# Side-chain swaps in a nanobody against a VapC family toxin

The starting design was a 122-residue nanobody set against a VapC family toxin from a type II toxin-antitoxin system of an Acidobacteriota bacterium.

Target: MRILLDTHVLIWYLEGNQGLSRTNRQKIVDPDNEIFFSLAGFWEIAIKAGTNKLKISRSLSEILQQLSAQSIQVLNIQPGHILQLATLPFHHRDPFDRMMIAQAQVEFLPVLTHDSAFADYGIKLI

Starting nanobody: QVQLVESGGGSVQPGGSLRLSCVVSGYTDSIYAVGWFRQVPGKGLEWVSGIDLDDDFQYYADSVKGRFTISQDNAKNTVYLQMNSLKPEDTAMYYCAAYDKNRPPTLDNAYWGKGTQVTVSS

Predicted starting complex, target first:
């Protein structure tokens, strides 16, 4: 299964935080699953860590190293994702989450998230 | 190689219905999803709908939700797009795309059909 992680899930996974359930952690480590993290989520971390709106214990370079070591693939942003983003209704206002939603729609990717607002966009949630 | 052939396009009056078909052939064992896109000349591609072939999970753009229904017949390797309550703004070339689990999830890596024209006008 191919799975797109939201930003909080990625951070919880990398830090070993108990906010991520054992079942969901097992899905991320399962070698039969391909795990993706959006470039938009990286951008979110850079901005929100600089303003204290997101608590993280790691530098951006450490996070990049861990993604590679954990075989978590970065999903790049393409023009088609931006075009889809422009059509989204405003059930969710966070621009980074809106980009992840657009990518999940166009690429048919299930999303592992704790944010129930993602459900309003008709994407598959894990 | 994977090949896609769209059919079922045509001309219809506003409020009418059409059913598009996308037949997927070739080495299809790794195809996990099929999507529909549309394009008006001089504009970019617009995502319309998609289906996960393993569990039938259905995706819809807000502009077509409630009017279009996507489905599959795996015995025929065919994905259908039932289009009801058609509007002039639905006029476009419709393309299907197939997604391969052995390729990165990007539009550049999808297999594409040649398209079928849908025209909605009085």
């Amino acid at each position: 299964m191919r799975i797109l992680l939201d930003t909080h899930v990625l951070i919880w996974y990398l830090e070993g935080n108990q906010g991520l359930s054992r079942t969901n952690r097992q899905k991320i480590v399962d070698p039969d699953n391909e795990i993706f993290f959006s470039l938009a989520g990286f951008w979110e971390i850079a901005i929100k860590a600089g303003t204290n709106k997101l608590k993280i214990s790691r530098s951006l370079s450490e996070i990049l190293q861990q993604l590679s070591a954990q075989s978590i693939q970065v999903l790049n942003i393409q023009p088609g994702h931006i075009l889809q983003l422009a059509t989204l209704p405003f059930h969710h206002r966070d621009p980074f989450d809106r980009m992840m939603i657009a990518q999940a729609q166009v690429e048919f990717l299930p999303v592992l998230t704790h944010d129930s607002a993602f459900a309003d966009y008709g994407i598959k949630l894990i | 190689q994977v090949q896609l052939v769209e059919s079922g396009g045509g001309s219809v009056q506003p409020g009418g219905s059409l059913r598009l078909s996308c037949v997927v052939s070739g080495y299809t064992d790794s195809i996990y999803a099929v999507g529909w896109f549309r394009q008006v000349p001089g504009k970019g591609l617009e995502w319309v709908s998609g289906i996960d072939l393993d569990d039938d999970f259905q995706y819809y753009a807000d502009s077509v939700k409630g009017r279009f229904t996507i489905s599959q017949d795996n015995a025929k390797n065919t994905v259908y797009l039932q289009m009801n309550s058609l509007k002039p703004e639905d006029t476009a070339m419709y393309y299907c795309a197939a997604y391969d689990k052995n390729r990165p999830p990007t539009l550049d890596n999808a297999y594409w059909g040649k398209g079928t024209q849908v025209t909605v006008s009085s």

Numbering runs sequentially along each chain, without an antibody scheme. All structures and binding changes here were computed by a model that predicts and rates each variant's interface, and none was measured.

The nanobody's A33, W47, Y59 and Y99 gathered around target F108, in a loop just past a helix. CDR2 lay against target I123 and K124, with binder D55 forming a salt bridge to the lysine. CDR3 made backbone hydrogen bonds to target R2 and E107, and its P105 rested on target F36, L75 and L109.

## Round 1: Q58R

Introducing Q58R in CDR2 gave no real shift in predicted binding. Glutamine and arginine alike only grazed target G122, so the added charge apparently had nothing to engage. The starting sequence remained the working design.

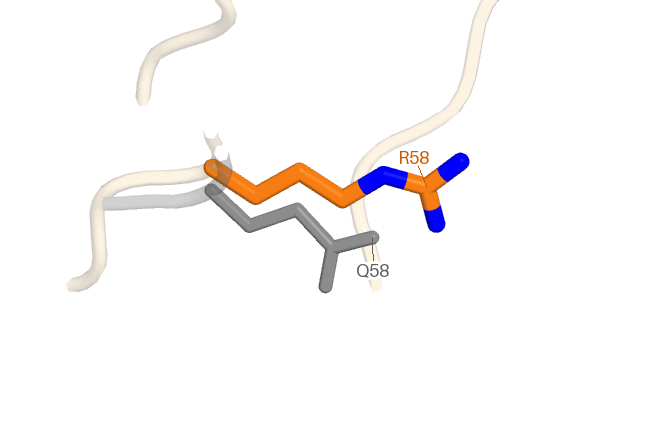
Q58R, with no target residue near enough to draw; close-ups show old side chains in gray, new ones in orange and target residues in blue. Here and below, any dashes link polar atoms that lie close in one sampled model; the description keeps to bonds found in a majority of the models.

## Round 2: D52L

D52L, also in CDR2, improved modelled binding greatly. Aspartate had scarcely reached target K124, whereas leucine settled against both K124 and F108. A nonpolar side chain likely suited the aromatic ring and the lysine's hydrocarbon stem. Binder W47 gained a hydrogen bond to the target Q105 backbone, though binder Y32 lost its bond to target R2. The swap was kept.

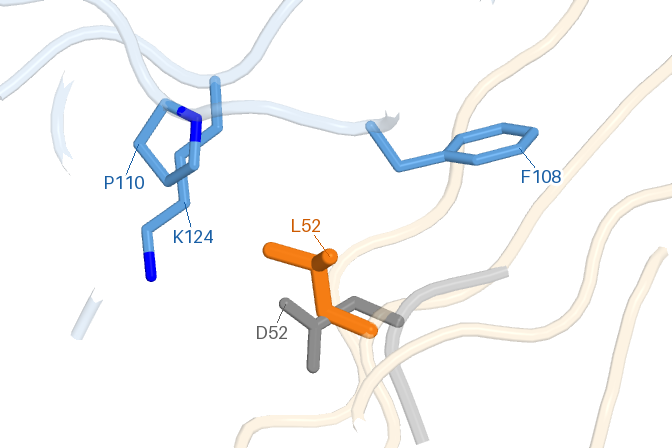
D52L with target F108, P110 and K124.

## Round 3: L52V

L52V probably impaired binding, and the predicted loss was large. The shorter valine lost target K124 and only brushed F108, while the hydrogen bond from binder W47 disappeared. The position seemed to need reach as well as nonpolar character, and leucine stayed.

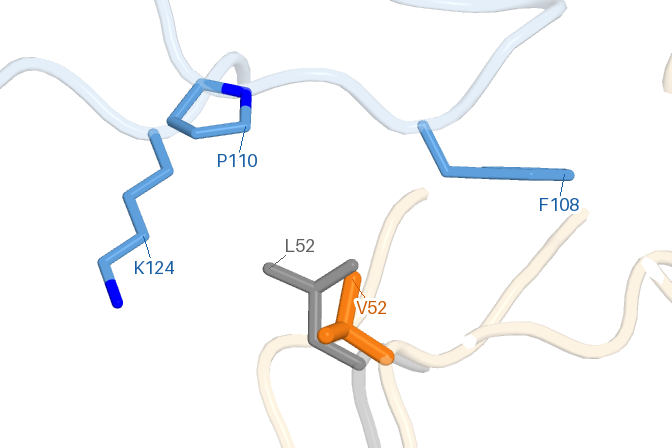
L52V with target F108, P110 and K124.

## Round 4: Y99F, K101R and D108E

Together, the CDR3 swaps Y99F, K101R and D108E were expected to improve binding. Binder F99 gave up the hydroxyl's bond to the target V106 backbone but stayed against target E107 and F108. Binder R101 kept its backbone bond to target R2 and added close contact with it, while binder position 108 remained at the fringe of target Q78. Binder Y32 also reached target F108. No single swap could be credited, and all three were carried forward.

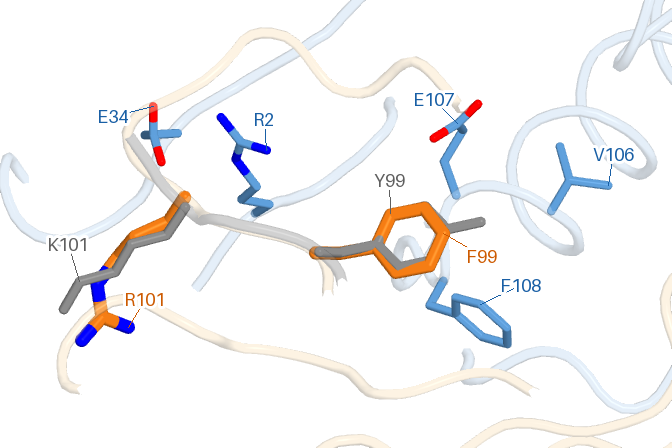
Y99F and K101R with target R2, E34, V106, E107 and F108.

## Round 5: R101P

For R101P, the computed verdict on binding was strongly unfavorable. Proline retained both the backbone bond and the packing with target R2, so the contacts did not explain the drop. Its rigid ring may have strained CDR3. Arginine was retained.

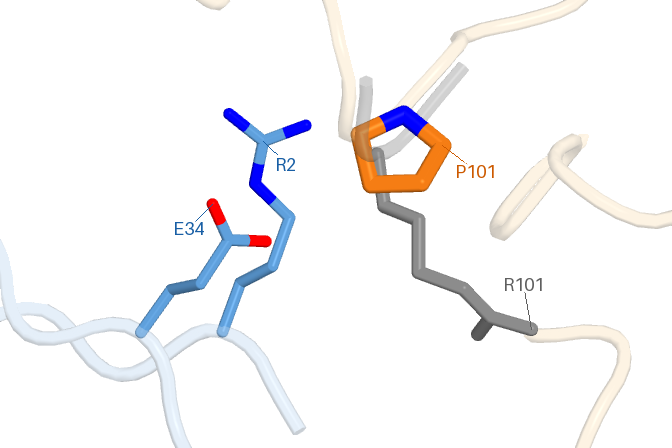
R101P with target R2 and E34.

## Round 6: F57G

Introducing F57G in CDR2 brought a steep decline in predicted binding. Phenylalanine had covered target I123 and K124, and with glycine the model could not place the nanobody reliably. Losing that nonpolar surface, or loosening the loop, may have been responsible. The swap was dropped.

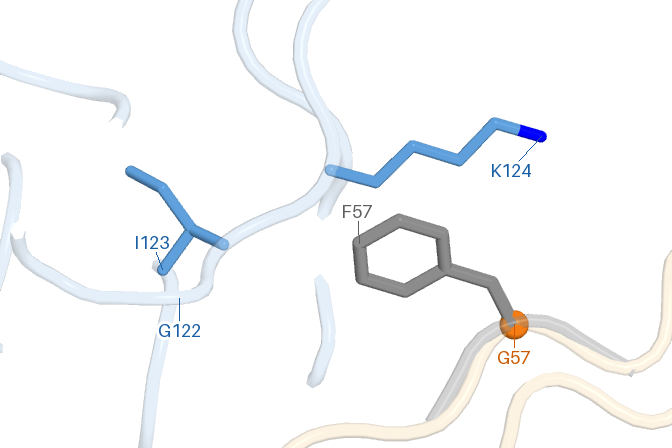
F57G laid onto the earlier design's pose, with target G122, I123 and K124.

## Round 7: P104Y

P104Y, in CDR3, improved modelled binding. Proline had only skimmed target R2. Tyrosine lay against target L75 and hydrogen-bonded to the backbone of target V74 and N76. A long ring tipped with a hydroxyl apparently suited this strand, which offered a nonpolar side chain beside available backbone groups. Y104 joined the working design.

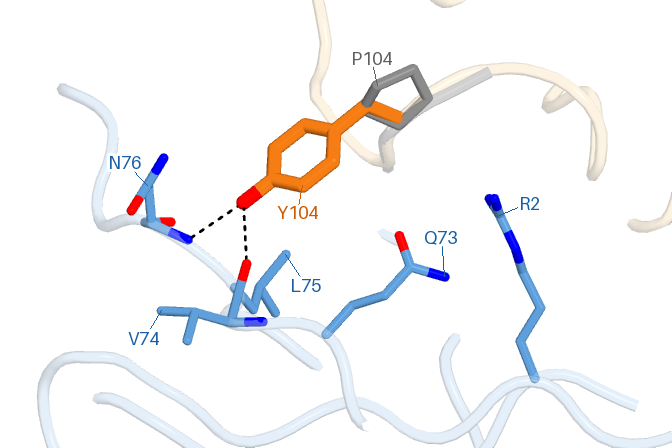
P104Y with target R2, Q73, V74, L75 and N76.

## Round 8: L107Q

L107Q probably made little difference to binding, by the model's estimate. Either residue at this CDR3 position bonded to target E107 through its own backbone, which may explain the tolerance, although binder P105 lost contact with that glutamate. Leucine stayed.

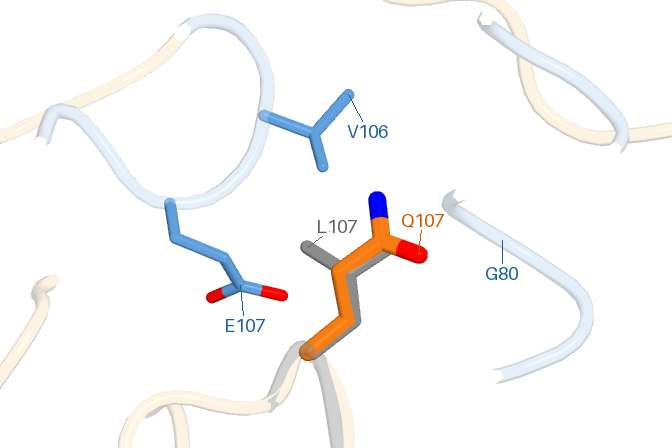
L107Q with target G80, V106 and E107.

## Round 9: F99V

F99V was expected to weaken binding. Valine held target F108 but no longer reached target E107. Binder Y32 also lost target F108, and binder L52 lost target K124, suggesting that the ring had supported the surrounding interface. Phenylalanine was retained.

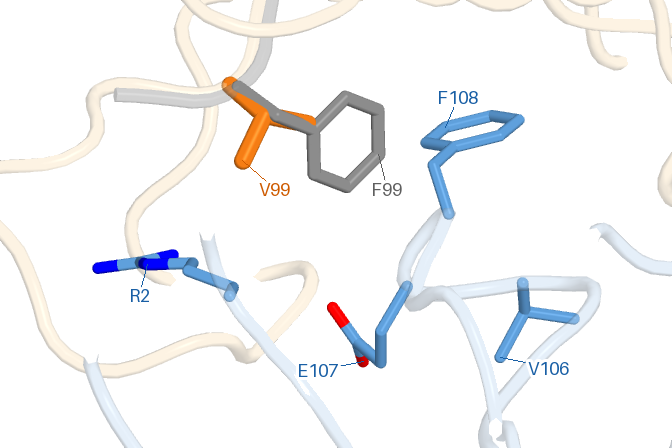
F99V with target R2, V106, E107 and F108.

## Round 10: Y104N

The prediction for Y104N was unfavorable to binding. Asparagine lost tyrosine's bonds to the target V74 and N76 backbone and its contact with target L75, merely grazing target R2 and Q73. Like proline before it, it seemed too short to reach those partners, and it was set aside.

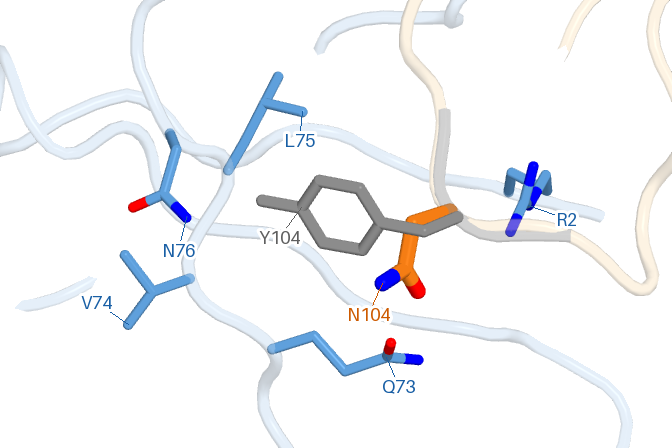
Y104N with target R2, Q73, V74, L75 and N76.

## Round 11: G35L

Introducing G35L in CDR1 caused a sharp fall in predicted binding. Glycine had sat just within reach of target F108, and the leucine variant yielded no dependable binding arrangement. The added bulk may have filled space that the target's ring needed. Glycine stayed.

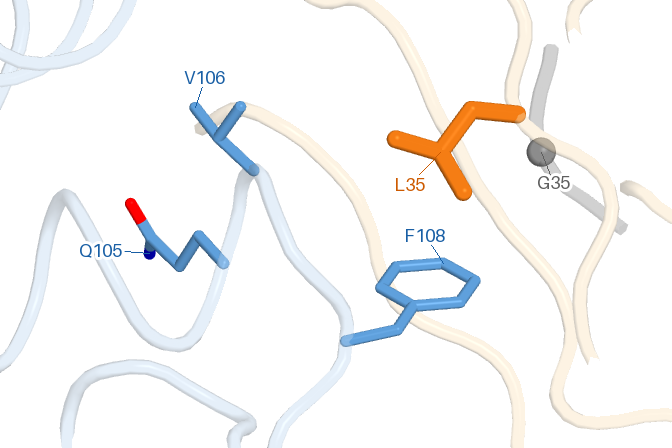
G35L with target Q105, V106 and F108.

## Round 12: F57W, Y59V and P105I

The combination of F57W, Y59V and P105I worsened modelled binding severely. Binder F57 and Y59 had covered target I123, K124 and F108, while binder P105 had met target F36, L75 and E107. The variant's placement was too uncertain to read new contacts or blame any one swap, and none was kept.

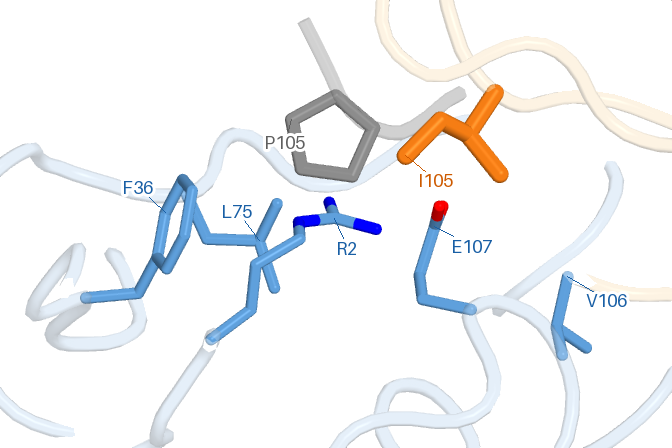
P105I with target R2, F36, L75, V106 and E107.

## Round 13: T106S

T106S probably left binding about where it was, according to the prediction. Serine preserved this CDR3 residue's backbone bond to target E107, and threonine's methyl group appeared dispensable. The working design did not change.

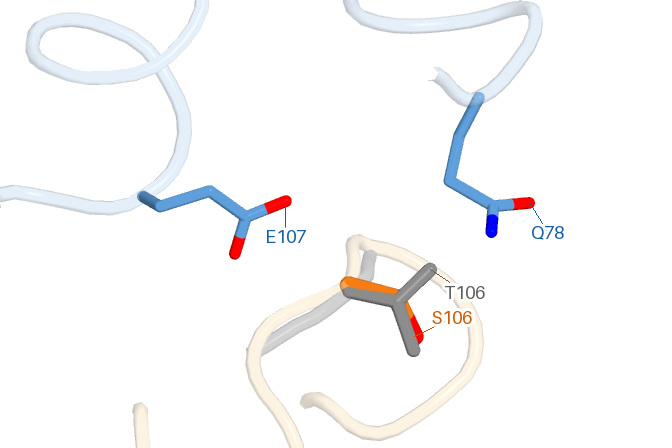
T106S with target Q78 and E107.

## Round 14: P105K

P105K was expected to weaken binding greatly. Lysine still met target F36 and L75 but lost target E107, despite its opposite charge. Binder F99 lost that glutamate too, and binder D100 lost its backbone bond to target R2. Proline, which stayed, may have both shaped CDR3 and suited the nonpolar patch better.

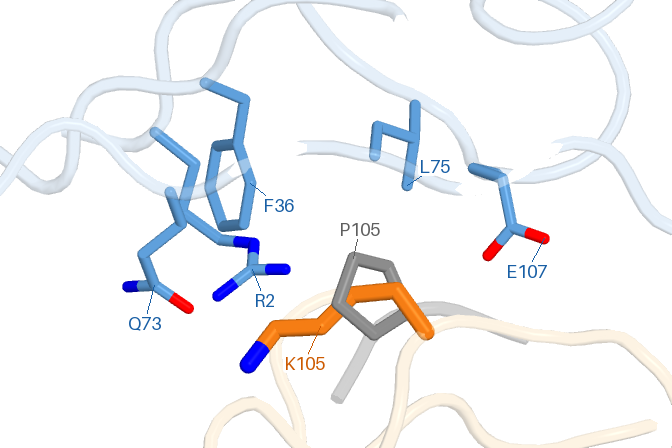
P105K with target R2, F36, Q73, L75 and E107.

## Round 15: F99L

The computed effect of F99L on binding was unfavorable. Leucine touched target E107 and F108 as phenylalanine had, but binder Y32, D100 and P105 each lost contact with a target partner. Taken with the valine result, this suggested that a flat aromatic ring supported its neighbors best. The swap was dropped.

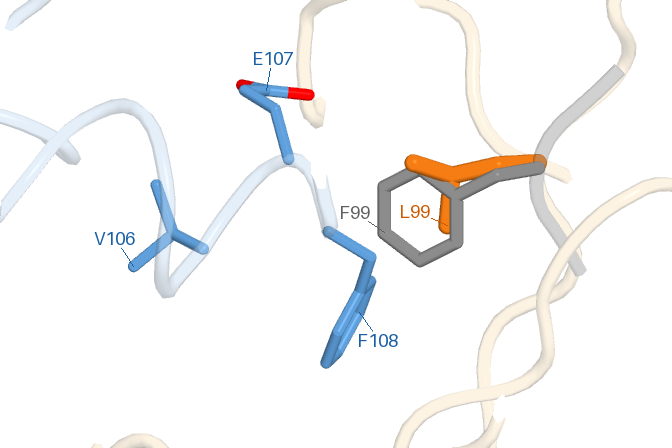
F99L with target V106, E107 and F108.

## Round 16: L52V

Introducing L52V, now with the revised CDR3, gave a clear decline in predicted binding. Valine again lost target K124 and made only glancing contact with target F108, and binder L107 lost its backbone bond to target E107. Insufficient length remained the likely cause, and leucine stayed.

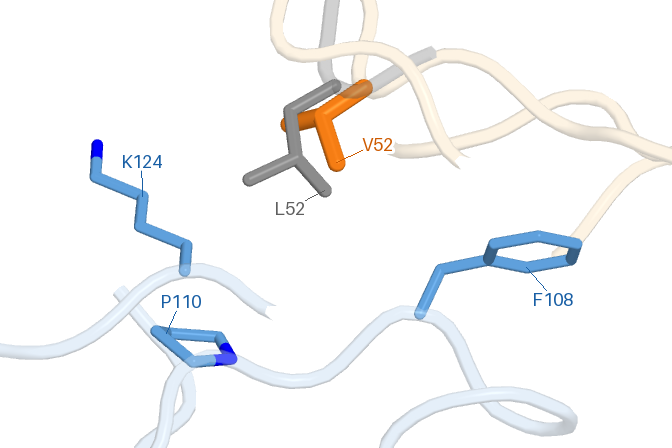
L52V with target F108, P110 and K124.

## Round 17: L52F, R103V and T106S

L52F, R103V and T106S together worsened modelled binding by a wide margin. Binder F52 added contact with target P110, V103 kept the backbone bond to target R2, and S106 gained a bond to target Q78. However, binder W47 lost target F108 and its bond to target Q105. The larger ring may have crowded W47, but its effect could not be separated from that of R103V; T106S alone had been neutral. None was carried forward.

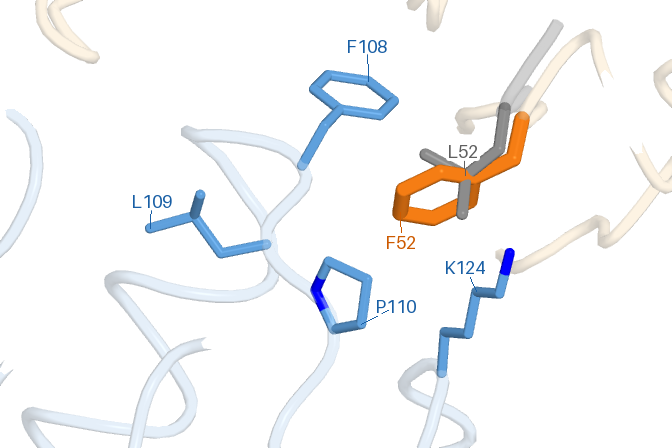
L52F with target F108, L109, P110 and K124.

## Round 18: T106G

T106G probably had little effect on binding, as modelled. The backbone bond to target E107 survived without a side chain, though binder Y104 lost contact with target L75 and gained a bond to target N76. Threonine stayed.

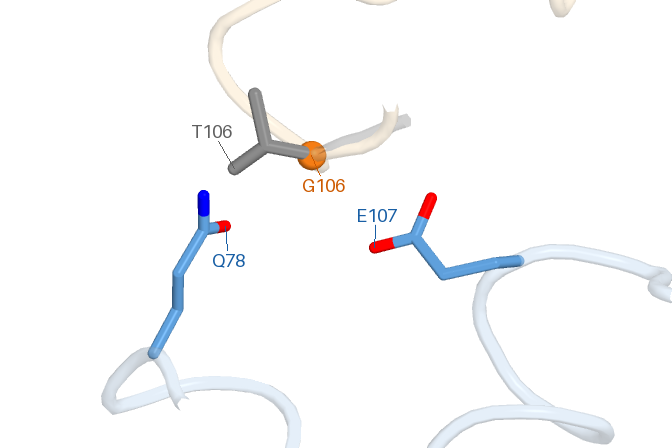
T106G with target Q78 and E107.

## The resulting design and what the target wants

The best design emerged in round 7 and carried D52L, Y99F, K101R, P104Y and D108E. Its predicted binding was far better than the start's, and its interface was modelled with confidence.

Final nanobody: QVQLVESGGGSVQPGGSLRLSCVVSGYTDSIYAVGWFRQVPGKGLEWVSGILLDDDFQYYADSVKGRFTISQDNAKNTVYLQMNSLKPEDTAMYYCAAFDRNRYPTLENAYWGKGTQVTVSS

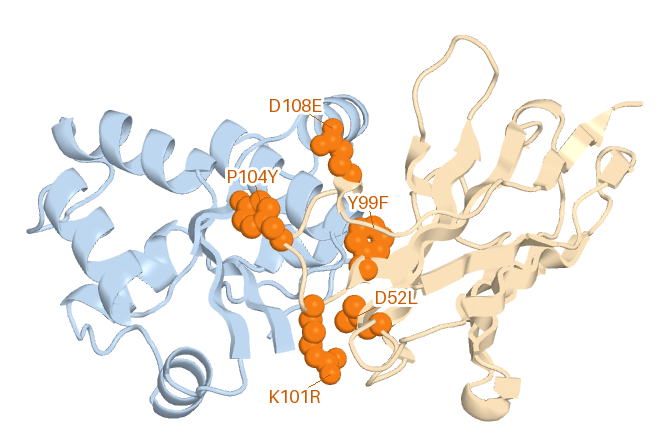
The final complex, with the target pale blue, the binder pale orange and side chains that differ from the start as orange spheres.

The predictions favored a largely aromatic enclosure for target F108, formed by binder Y32, A33, F37, W47, L52, Y59 and F99. Binder position 52 did best with leucine's length and nonpolar character, position 99 with an aromatic ring, and position 35 with glycine. Binder F57 covered target I123 and K124, beside the D55 salt bridge, which was never tested.

In CDR3, the predictions favored tyrosine at 104 to reach the target's V74–N76 strand, and proline at 105 against target F36 and L75. Backbone bonds held target R2 and E107, and binder positions 106 and 107 tolerated the swaps tried, as did 58 in CDR2. The binder changes the predictions argued against were added bulk at 35, shorter side chains at 52 and 104, glycine at 57, aliphatic residues at 99, proline at 101 and lysine at 105.